A binder for this site on muconolactone Delta-isomerase, from Actinomycetota, faced a mixed chemical problem. The site presented a strand with backbone groups available for hydrogen bonding, beside helices on which nonpolar side chains lay among charged ones. Covering such a surface means displacing water without leaving polar groups unpaired.

Target sequence: MEFLVRTENTLPPDTPDDVRESLRKGERERAMQLRESGILKRLWRVPGRNATIGLYEAADPAELHDALVSLPMWKWMDITVEALATHPQEKAP

Starting binder, a 92-residue minibinder: SKLSAKEIEVEAKEIVKKNPRLRSFKFKKNDDGSLILTYRLAPKGSKEKPLSKEKFVKELKKFASKVDPKFAKKMLKSFVKLADKLAEEDKQ

Computed backbone of the complex, before any changes:
């Protein structure tokens, strides 16, 4: 099952720079692992916002949540999820 | 072919009780008959009003009446699992 996930980061602006960079590094590393495993299929940046759109593959919302909660910044993310179904046109000419 | 209204009410109230970050749950039927299901989790410290139990029950009943019963049951079970995981994490 596929999910479009928009995450907008609300990490407090007074977070120390070294903590912020450590979190960003961990976020990038975990996202790479999710891509290697096939859970995270594609990522987009949203120009002009501290936001990301990701295409995820998971069996259900609970399994999707396991991936999201594994991201270091997950608790500061404003998360919108759109569950997707296969479009009829994808199955037939 | 439907989930009972009582089952939906019990599960929906428990999901909202366990998930204070849940803010919205919506479905939309497109012109081609497909359904879009969306939900939102607010960040830590959000001041937004939590999703009401009554609104969530209404949305779940509407969803369950418009989709395959097996799919509706699977999604409801998945939200219960999500609720349990979030409640466990909040105790950390």
């Amino acid at each position: 099952m596929e999910f479009l996930v928009r995450t907008e980061n609300t990490l407090p602006p007074d977070t120390p720079d070294d903590v912020r960079e450590s979190l960003r590094k961990g976020e990038r590393e975990r996202a790479m692992q999710l891509r290697e495993s096939g859970i995270l299929k594609r990522l987009w940046r949203v120009p002009g916002r501290n936001a990301t759109i990701g295409l995820y593959e998971a069996a259900d919302p609970a399994e999707l949540h396991d991936a999201l909660v594994s991201l270091p910044m997950w608790k500061w993310m404003d998360i919108t999820v759109e569950a997707l179904a296969t479009h009829p046109q994808e199955k037939a000419p | 072919s439907k989930l009972s209204a009582k089952e939906i009410e019990v599960e929906a109230k428990e999901i909202v009780k366990k998930n204070p970050r849940l803010r919205s749950f919506k479905f939309k039927k497109n012109d081609d008959g497909s359904l879009i299901l969306t939900y939102r989790l607010a960040p830590k410290g959000s001041k937004e009003k939590p999703l009401s139990k009554e609104k969530f029950v209404k949305e779940l009943k509407k969803f369950a009446s418009k989709v395959d019963p097996k799919f509706a049951k699977k999604m409801l079970k998945s939200f219960v699992k999500l609720a349990d995981k979030l409640a466990e994490e909040d105790k950390q």

The binder laid its second strand along the target's strand and its third helix against the neighbouring helical surface. Each step was compared with the baseline, the best design up to that point. All structures and outcomes here were computed rather than measured, and real binding may differ.

## Step 1: Ser78Glu

Ser78, in the binder's third helix, rested against target Asp60 and Pro61. Once Ser78Glu was made, the binder was predicted to grip the target about as tightly as the baseline did, and the swap was not kept. The glutamate found no steady partner. Binder Leu82 gained contact with Pro61, while Ile36, Tyr39 and Lys81 lost packing against the target.

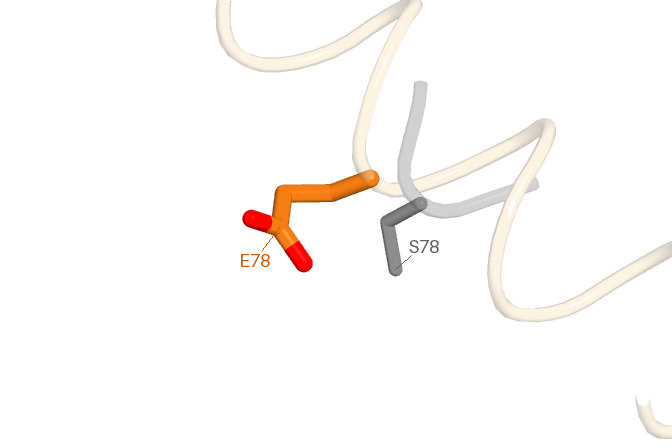
Ser78Glu, with the old binder laid onto the new pose, the old side chain gray and the new one orange; target residues, elsewhere blue, were too distant to draw. These views use one predicted model apiece and draw its polar contacts as dashes; the text counts only contacts that most of the models share.

## Step 2: Leu37Met

Binder Leu37, in the second strand, shared a backbone hydrogen bond with target Ala83. The Leu37Met variant's predicted engagement with the target remained steady, and the baseline stood. Methionine kept the bond, which needs no particular side chain, and added packing on Ala83 to no evident benefit.

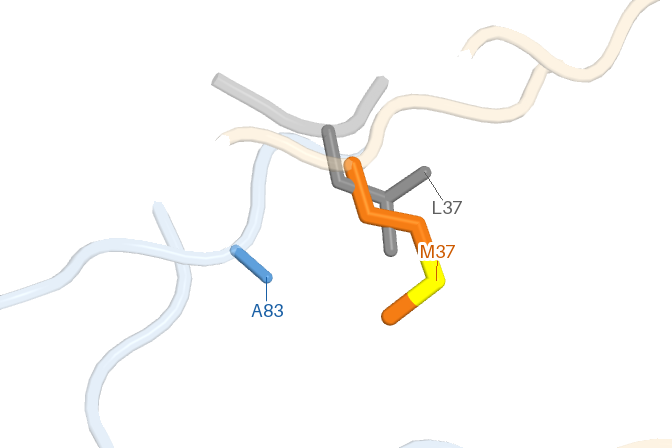
Leu37Met beside target Ala83.

## Step 3: Ser78Asn

This swap put a neutral amide where binder Ser78 had touched target Asp60 and Pro61. Modelled in complex with the target, the Ser78Asn variant was seemingly no different as a binder, so serine stayed. Like glutamate, asparagine made no lasting contact, suggesting that serine's contacts were worth little in this baseline.

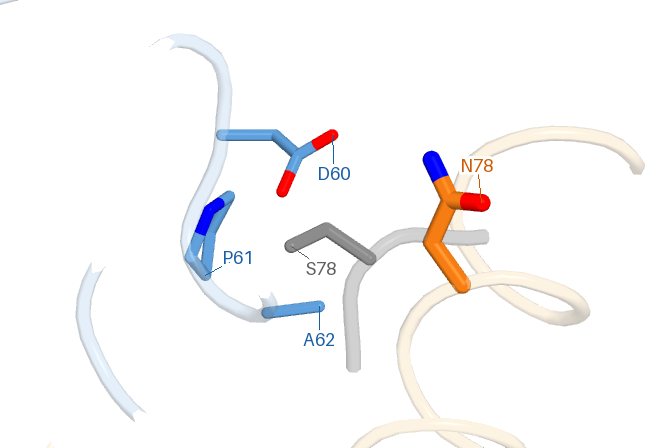
Ser78Asn with target Asp60, Pro61 and Ala62.

## Step 4: Met75Glu

Met75, in the binder's third helix, lay against the nonpolar target residues Met1 and Pro61. The Met75Glu variant was expected to bind about as well as the baseline and was set aside. Glutamate held neither contact, and binder Ile36, Tyr39 and Ser78 also lost some packing. The contacts did not explain why this cost so little.

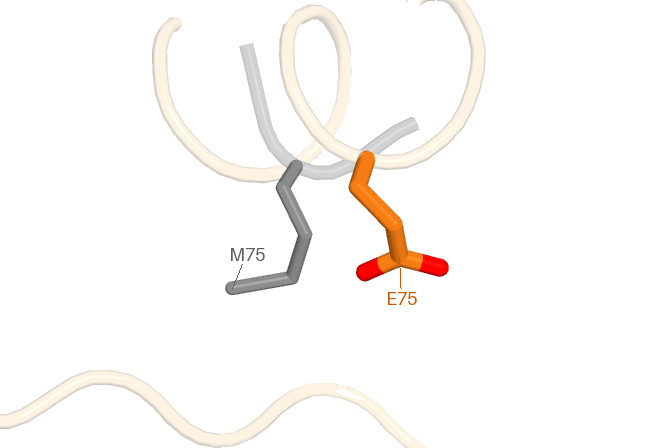
Met75Glu, with the old binder laid onto the new pose and no target residue near enough to draw.

## Step 5: Arg21Val

Arg21 reached from a binder loop to target Trp74. As a result of Arg21Val, predicted affinity was neither gained nor lost, and arginine was retained. The shorter valine had no steady target contact. Elsewhere, binder Phe79 met target Pro61 and binder Glu89 left target Val69, so small gains and losses may have cancelled.

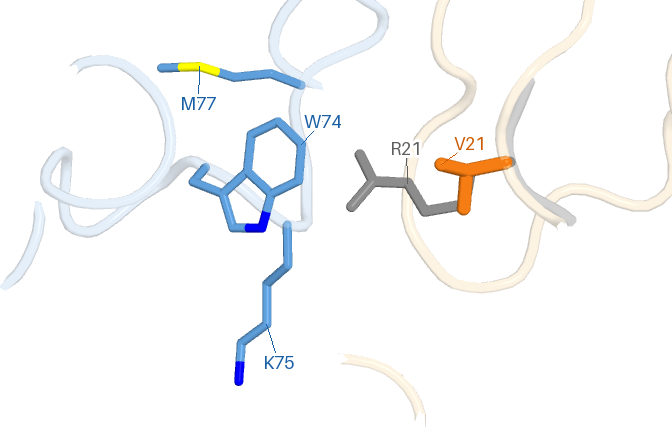
Arg21Val with target Trp74, Lys75 and Met77.

## Step 6: Tyr39Met

Tyr39, in the binder's second strand, touched target Pro61 and Val81 and shared a backbone hydrogen bond with Val81. Once Tyr39Met was made, the binder was predicted to grip more loosely than the baseline, and the swap was dropped. The variant could not be placed reliably on the target. A flexible chain may have been a poor substitute for a broad, rigid ring spanning the target's helix and strand.

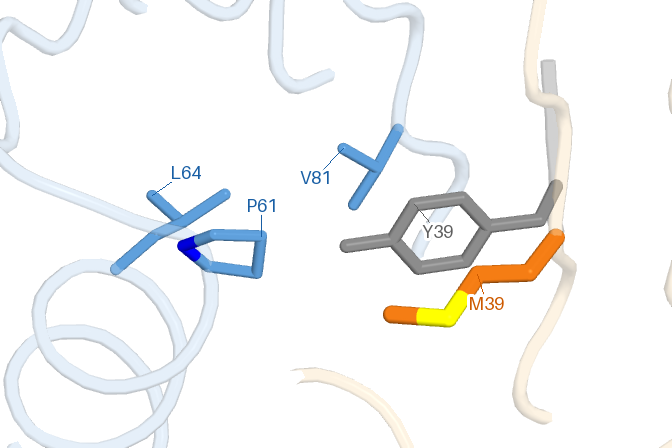
Tyr39Met with target Pro61, Leu64 and Val81.

## Step 7: Tyr39Trp

The same binder tyrosine, lying across target Pro61 and Val81, was exchanged for tryptophan. The Tyr39Trp variant's modelled engagement with the target intensified, and it became the baseline. Tryptophan preserved those contacts and the backbone bond while also reaching target Phe3, and binder Phe79 settled against Pro61. The larger indole probably filled this nonpolar patch more completely.

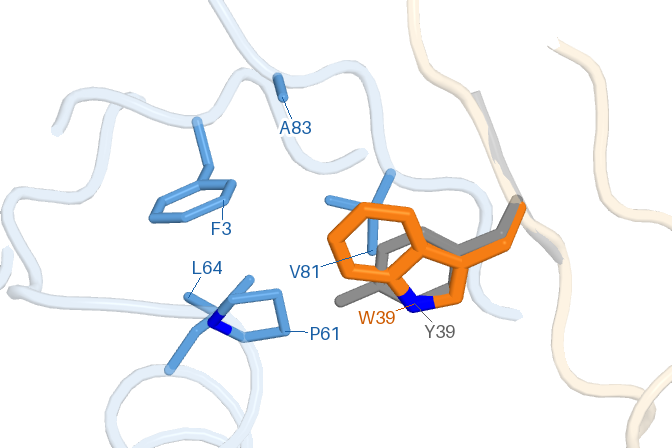
Tyr39Trp among target Phe3, Pro61, Leu64, Val81 and Ala83.

## Step 8: Phe79Tyr

Phe79, in the binder's third helix, now leaned on target Pro61. Modelled in the complex, the Phe79Tyr variant was seemingly a weaker binder, so phenylalanine stayed. Tyrosine still touched Pro61, although binder Ile36 parted from target Glu82. The added hydroxyl made no hydrogen bond to the target and may have been costly to bury.

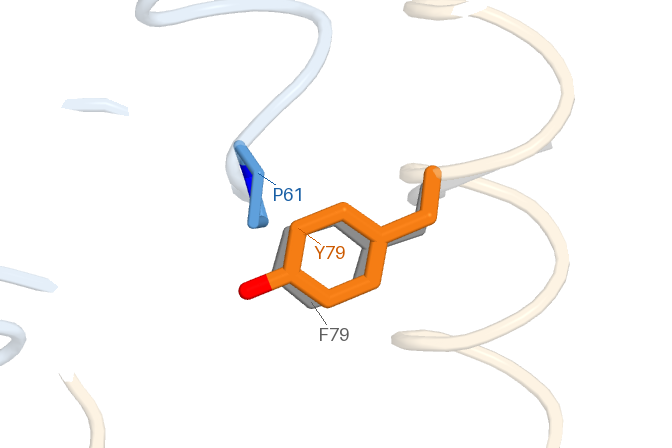
Phe79Tyr beside target Pro61.

## Step 9: Trp39Ile

Binder Trp39 bridged target Phe3, Pro61 and Val81. The Trp39Ile variant was expected to bind far less tightly than the baseline and was discarded. No dependable bound arrangement emerged. Isoleucine is hydrophobic and suits strands, so the result suggested that these properties could not replace the reach and flat face of the indole.

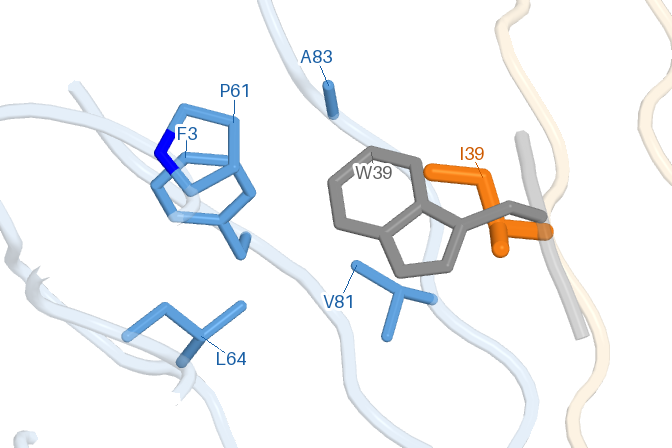
Trp39Ile among target Phe3, Pro61, Leu64, Val81 and Ala83.

## Step 10: Ser78Phe

In the Trp39 baseline, binder Ser78 touched target Asp60 and Pro61 and hydrogen-bonded to Asp60 and the backbone of Ala62. As a result of Ser78Phe, predicted affinity was lost, and serine remained. The ring lay on Pro61 and Ala62 but made neither bond, and binder Phe79 lost Pro61. Both the missing bonds and crowding plausibly contributed.

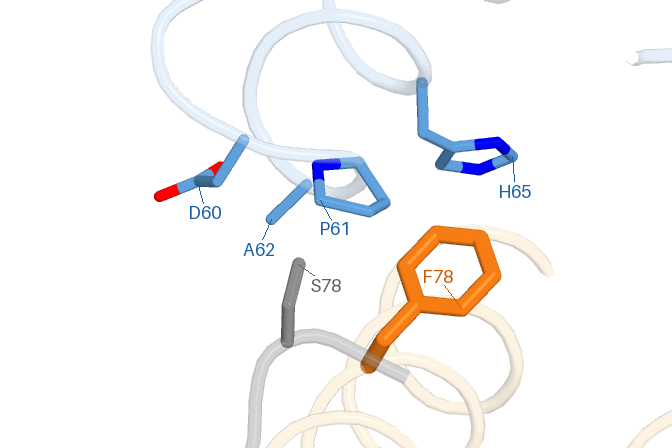
Ser78Phe with target Asp60, Pro61, Ala62 and His65.

## Step 11: Met75Glu with Trp39

Binder Met75 still covered target Met1 and Pro61. Once Met75Glu was made in this background, the binder was predicted to grip more loosely than the baseline, which was kept. Glutamate again found no partner. Binder Ser78 lost its packing on target Asp60 and its bond to Ala62, and binder Phe79 left Pro61. A swap tolerated in step 4 perhaps mattered now because a better-seated helix had more to lose.

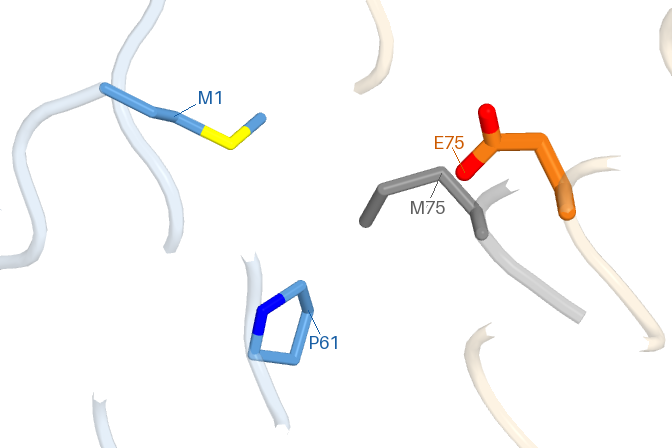
Met75Glu with target Met1 and Pro61.

## Step 12: Lys44Gln

Lys44, in a binder loop, lay against target Lys75, and their backbones were hydrogen-bonded. The Lys44Gln variant's computed engagement remained steady, leaving the baseline unchanged. Glutamine kept both contacts, which suggested that the charge at this position mattered little.

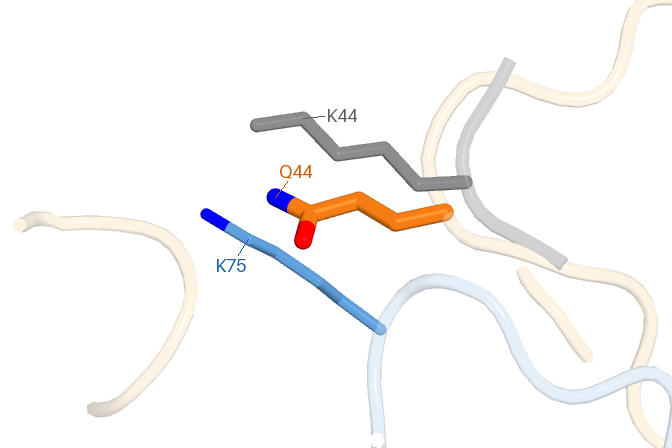
Lys44Gln beside target Lys75.

## Step 13: Trp39Phe and Leu82Gln

Two binder residues changed together: Trp39, which spanned target Phe3, Pro61 and Val81, and Leu82 in the third helix, which touched target His65. Modelled in the complex, the double variant was seemingly a weaker binder and was not adopted. Phe39 retained the packing and backbone bond with Val81 but reached neither Phe3 nor Pro61. Gln82 stayed against His65 and added a hydrogen bond to it. This step alone could not separate the two effects.

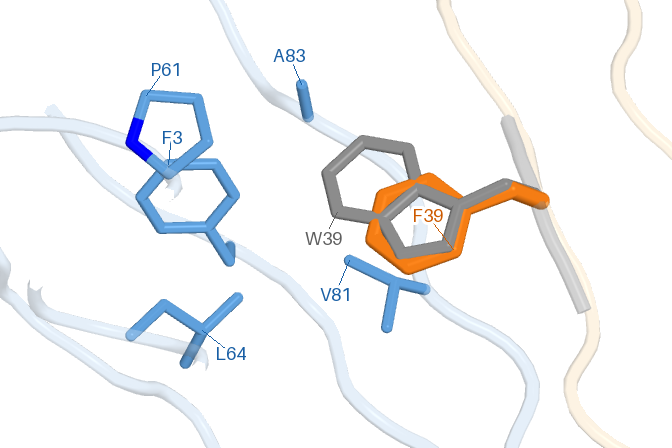
Trp39Phe in the double variant, with target Phe3, Pro61, Leu64, Val81 and Ala83.

## Step 14: Trp39Phe

Here only the binder's indole over target Phe3, Pro61 and Val81 was replaced. The Trp39Phe variant was expected to bind far less tightly than the baseline, so tryptophan stayed. The variant's placement on the target was uncertain, and an aromatic ring as such was apparently insufficient. Since the double variant had fallen less, Gln82 may have cushioned the loss, possibly through its bond to target His65.

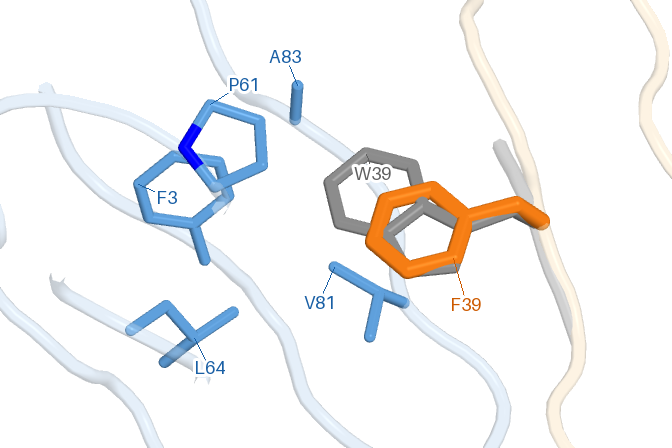
Trp39Phe alone, with target Phe3, Pro61, Leu64, Val81 and Ala83.

## Step 15: Leu82Ile

Binder Leu82, whose only target contact was His65, was replaced by its isomer. As a result of Leu82Ile, a large amount of predicted affinity was gained, and the variant became the baseline. Isoleucine touched target Pro61 and Ala62 as well as His65. Binder Leu41 gained packing on target Ile79, and binder Lys74 bonded to the backbone of target Ala59, while binder Lys85 and Glu89 shed some packing. Branching nearer the backbone probably fitted the target helix better.

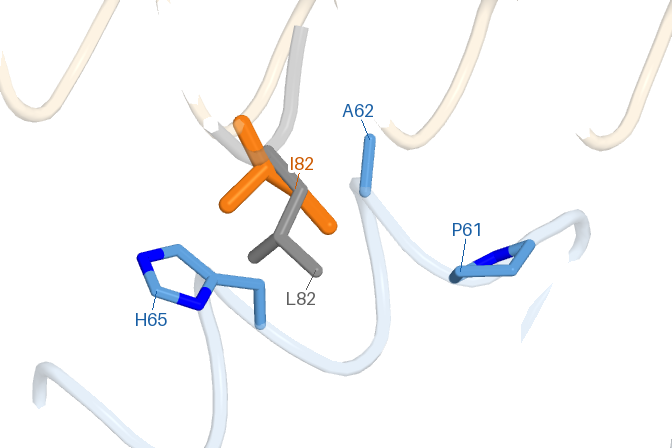
Leu82Ile with target Pro61, Ala62 and His65.

## Step 16: Leu35Trp and Leu86Met

Leu35, in the binder's second strand, had no steady target contact, while Leu86, in its third helix, rested on target His65. Once Leu35Trp and Leu86Met were made, the binder was predicted to grip more tightly than the baseline, and both were carried forward. Trp35 only grazed target Ala83, Met86 kept the His65 contact, and binder Lys74 lost its bond to target Ala59. These contacts did not explain the gain, and neither swap was tested alone.

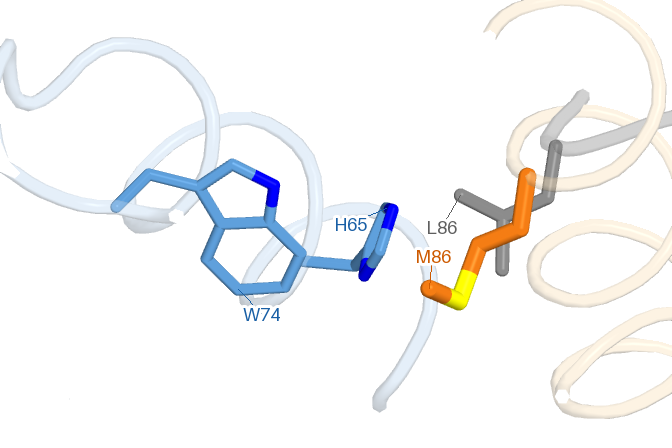
Leu86Met with target His65 and Trp74.

## Step 17: Arg21Lys

By now binder Arg21 lay against target Trp74 and Lys75 and hydrogen-bonded to the backbones of Trp74 and Met77. The Arg21Lys variant's predicted engagement remained steady, and arginine stayed. Lysine kept only the packing on Trp74, while binder Lys74 regained its bond to target Ala59. Together with step 5, this suggested that arginine's contacts were dispensable.

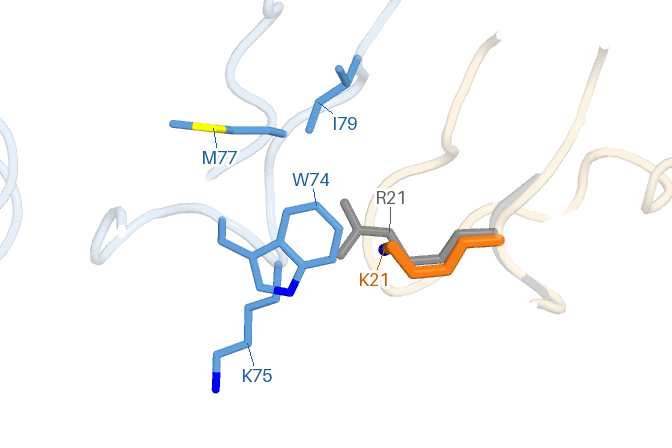
Arg21Lys with target Trp74, Lys75, Met77 and Ile79.

## What the predictions favored

The best design overall carried Leu35Trp, Tyr39Trp, Leu82Ile and Leu86Met. It was predicted to bind far better than the start, with a confidently modelled interface.

Final sequence: SKLSAKEIEVEAKEIVKKNPRLRSFKFKKNDDGSWILTWRLAPKGSKEKPLSKEKFVKELKKFASKVDPKFAKKMLKSFVKIADKMAEEDKQ

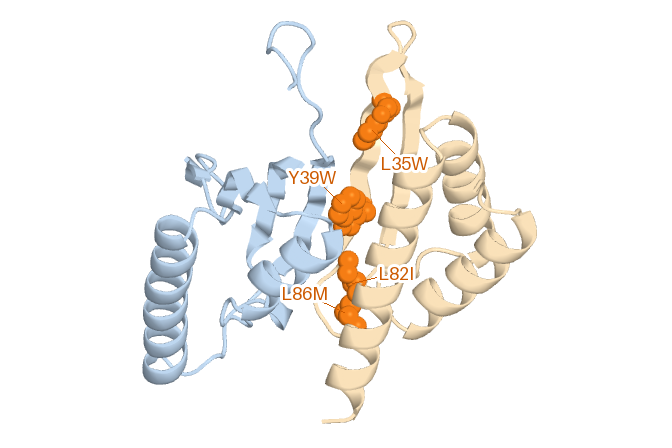
The whole final complex, with the target pale blue, the binder pale orange and the side chains that differ from the start as orange spheres.

The predictions favored a binder that paired backbones along the target's strand and packed closely around target Pro61. Binder residues 37, 39 and 41 supplied the pairing with target Ala83, Val81 and Ile79. Salt bridges joined binder Arg40 to target Asp78 and binder Lys85 to target Asp66, though their worth was not tested.

Binder positions 39 and 82 produced the largest predicted effects. At 39, tryptophan, covering target Phe3, Pro61 and Val81, outranked tyrosine. At 82, isoleucine against target Pro61, Ala62 and His65 far outranked leucine. With Trp39 present, the predictions also favored nonpolar Met75 and Phe79 and a small, hydrogen-bonding Ser78 on the binder's helix. Trp35 and Met86 were supported only as a pair, while positions 21, 37 and 44 tolerated the swaps tried.

The choices to avoid, by these predictions, were methionine, isoleucine or phenylalanine at binder position 39 and, once tryptophan was there, a negative charge at 75, a bulky ring at 78 or an added hydroxyl at 79.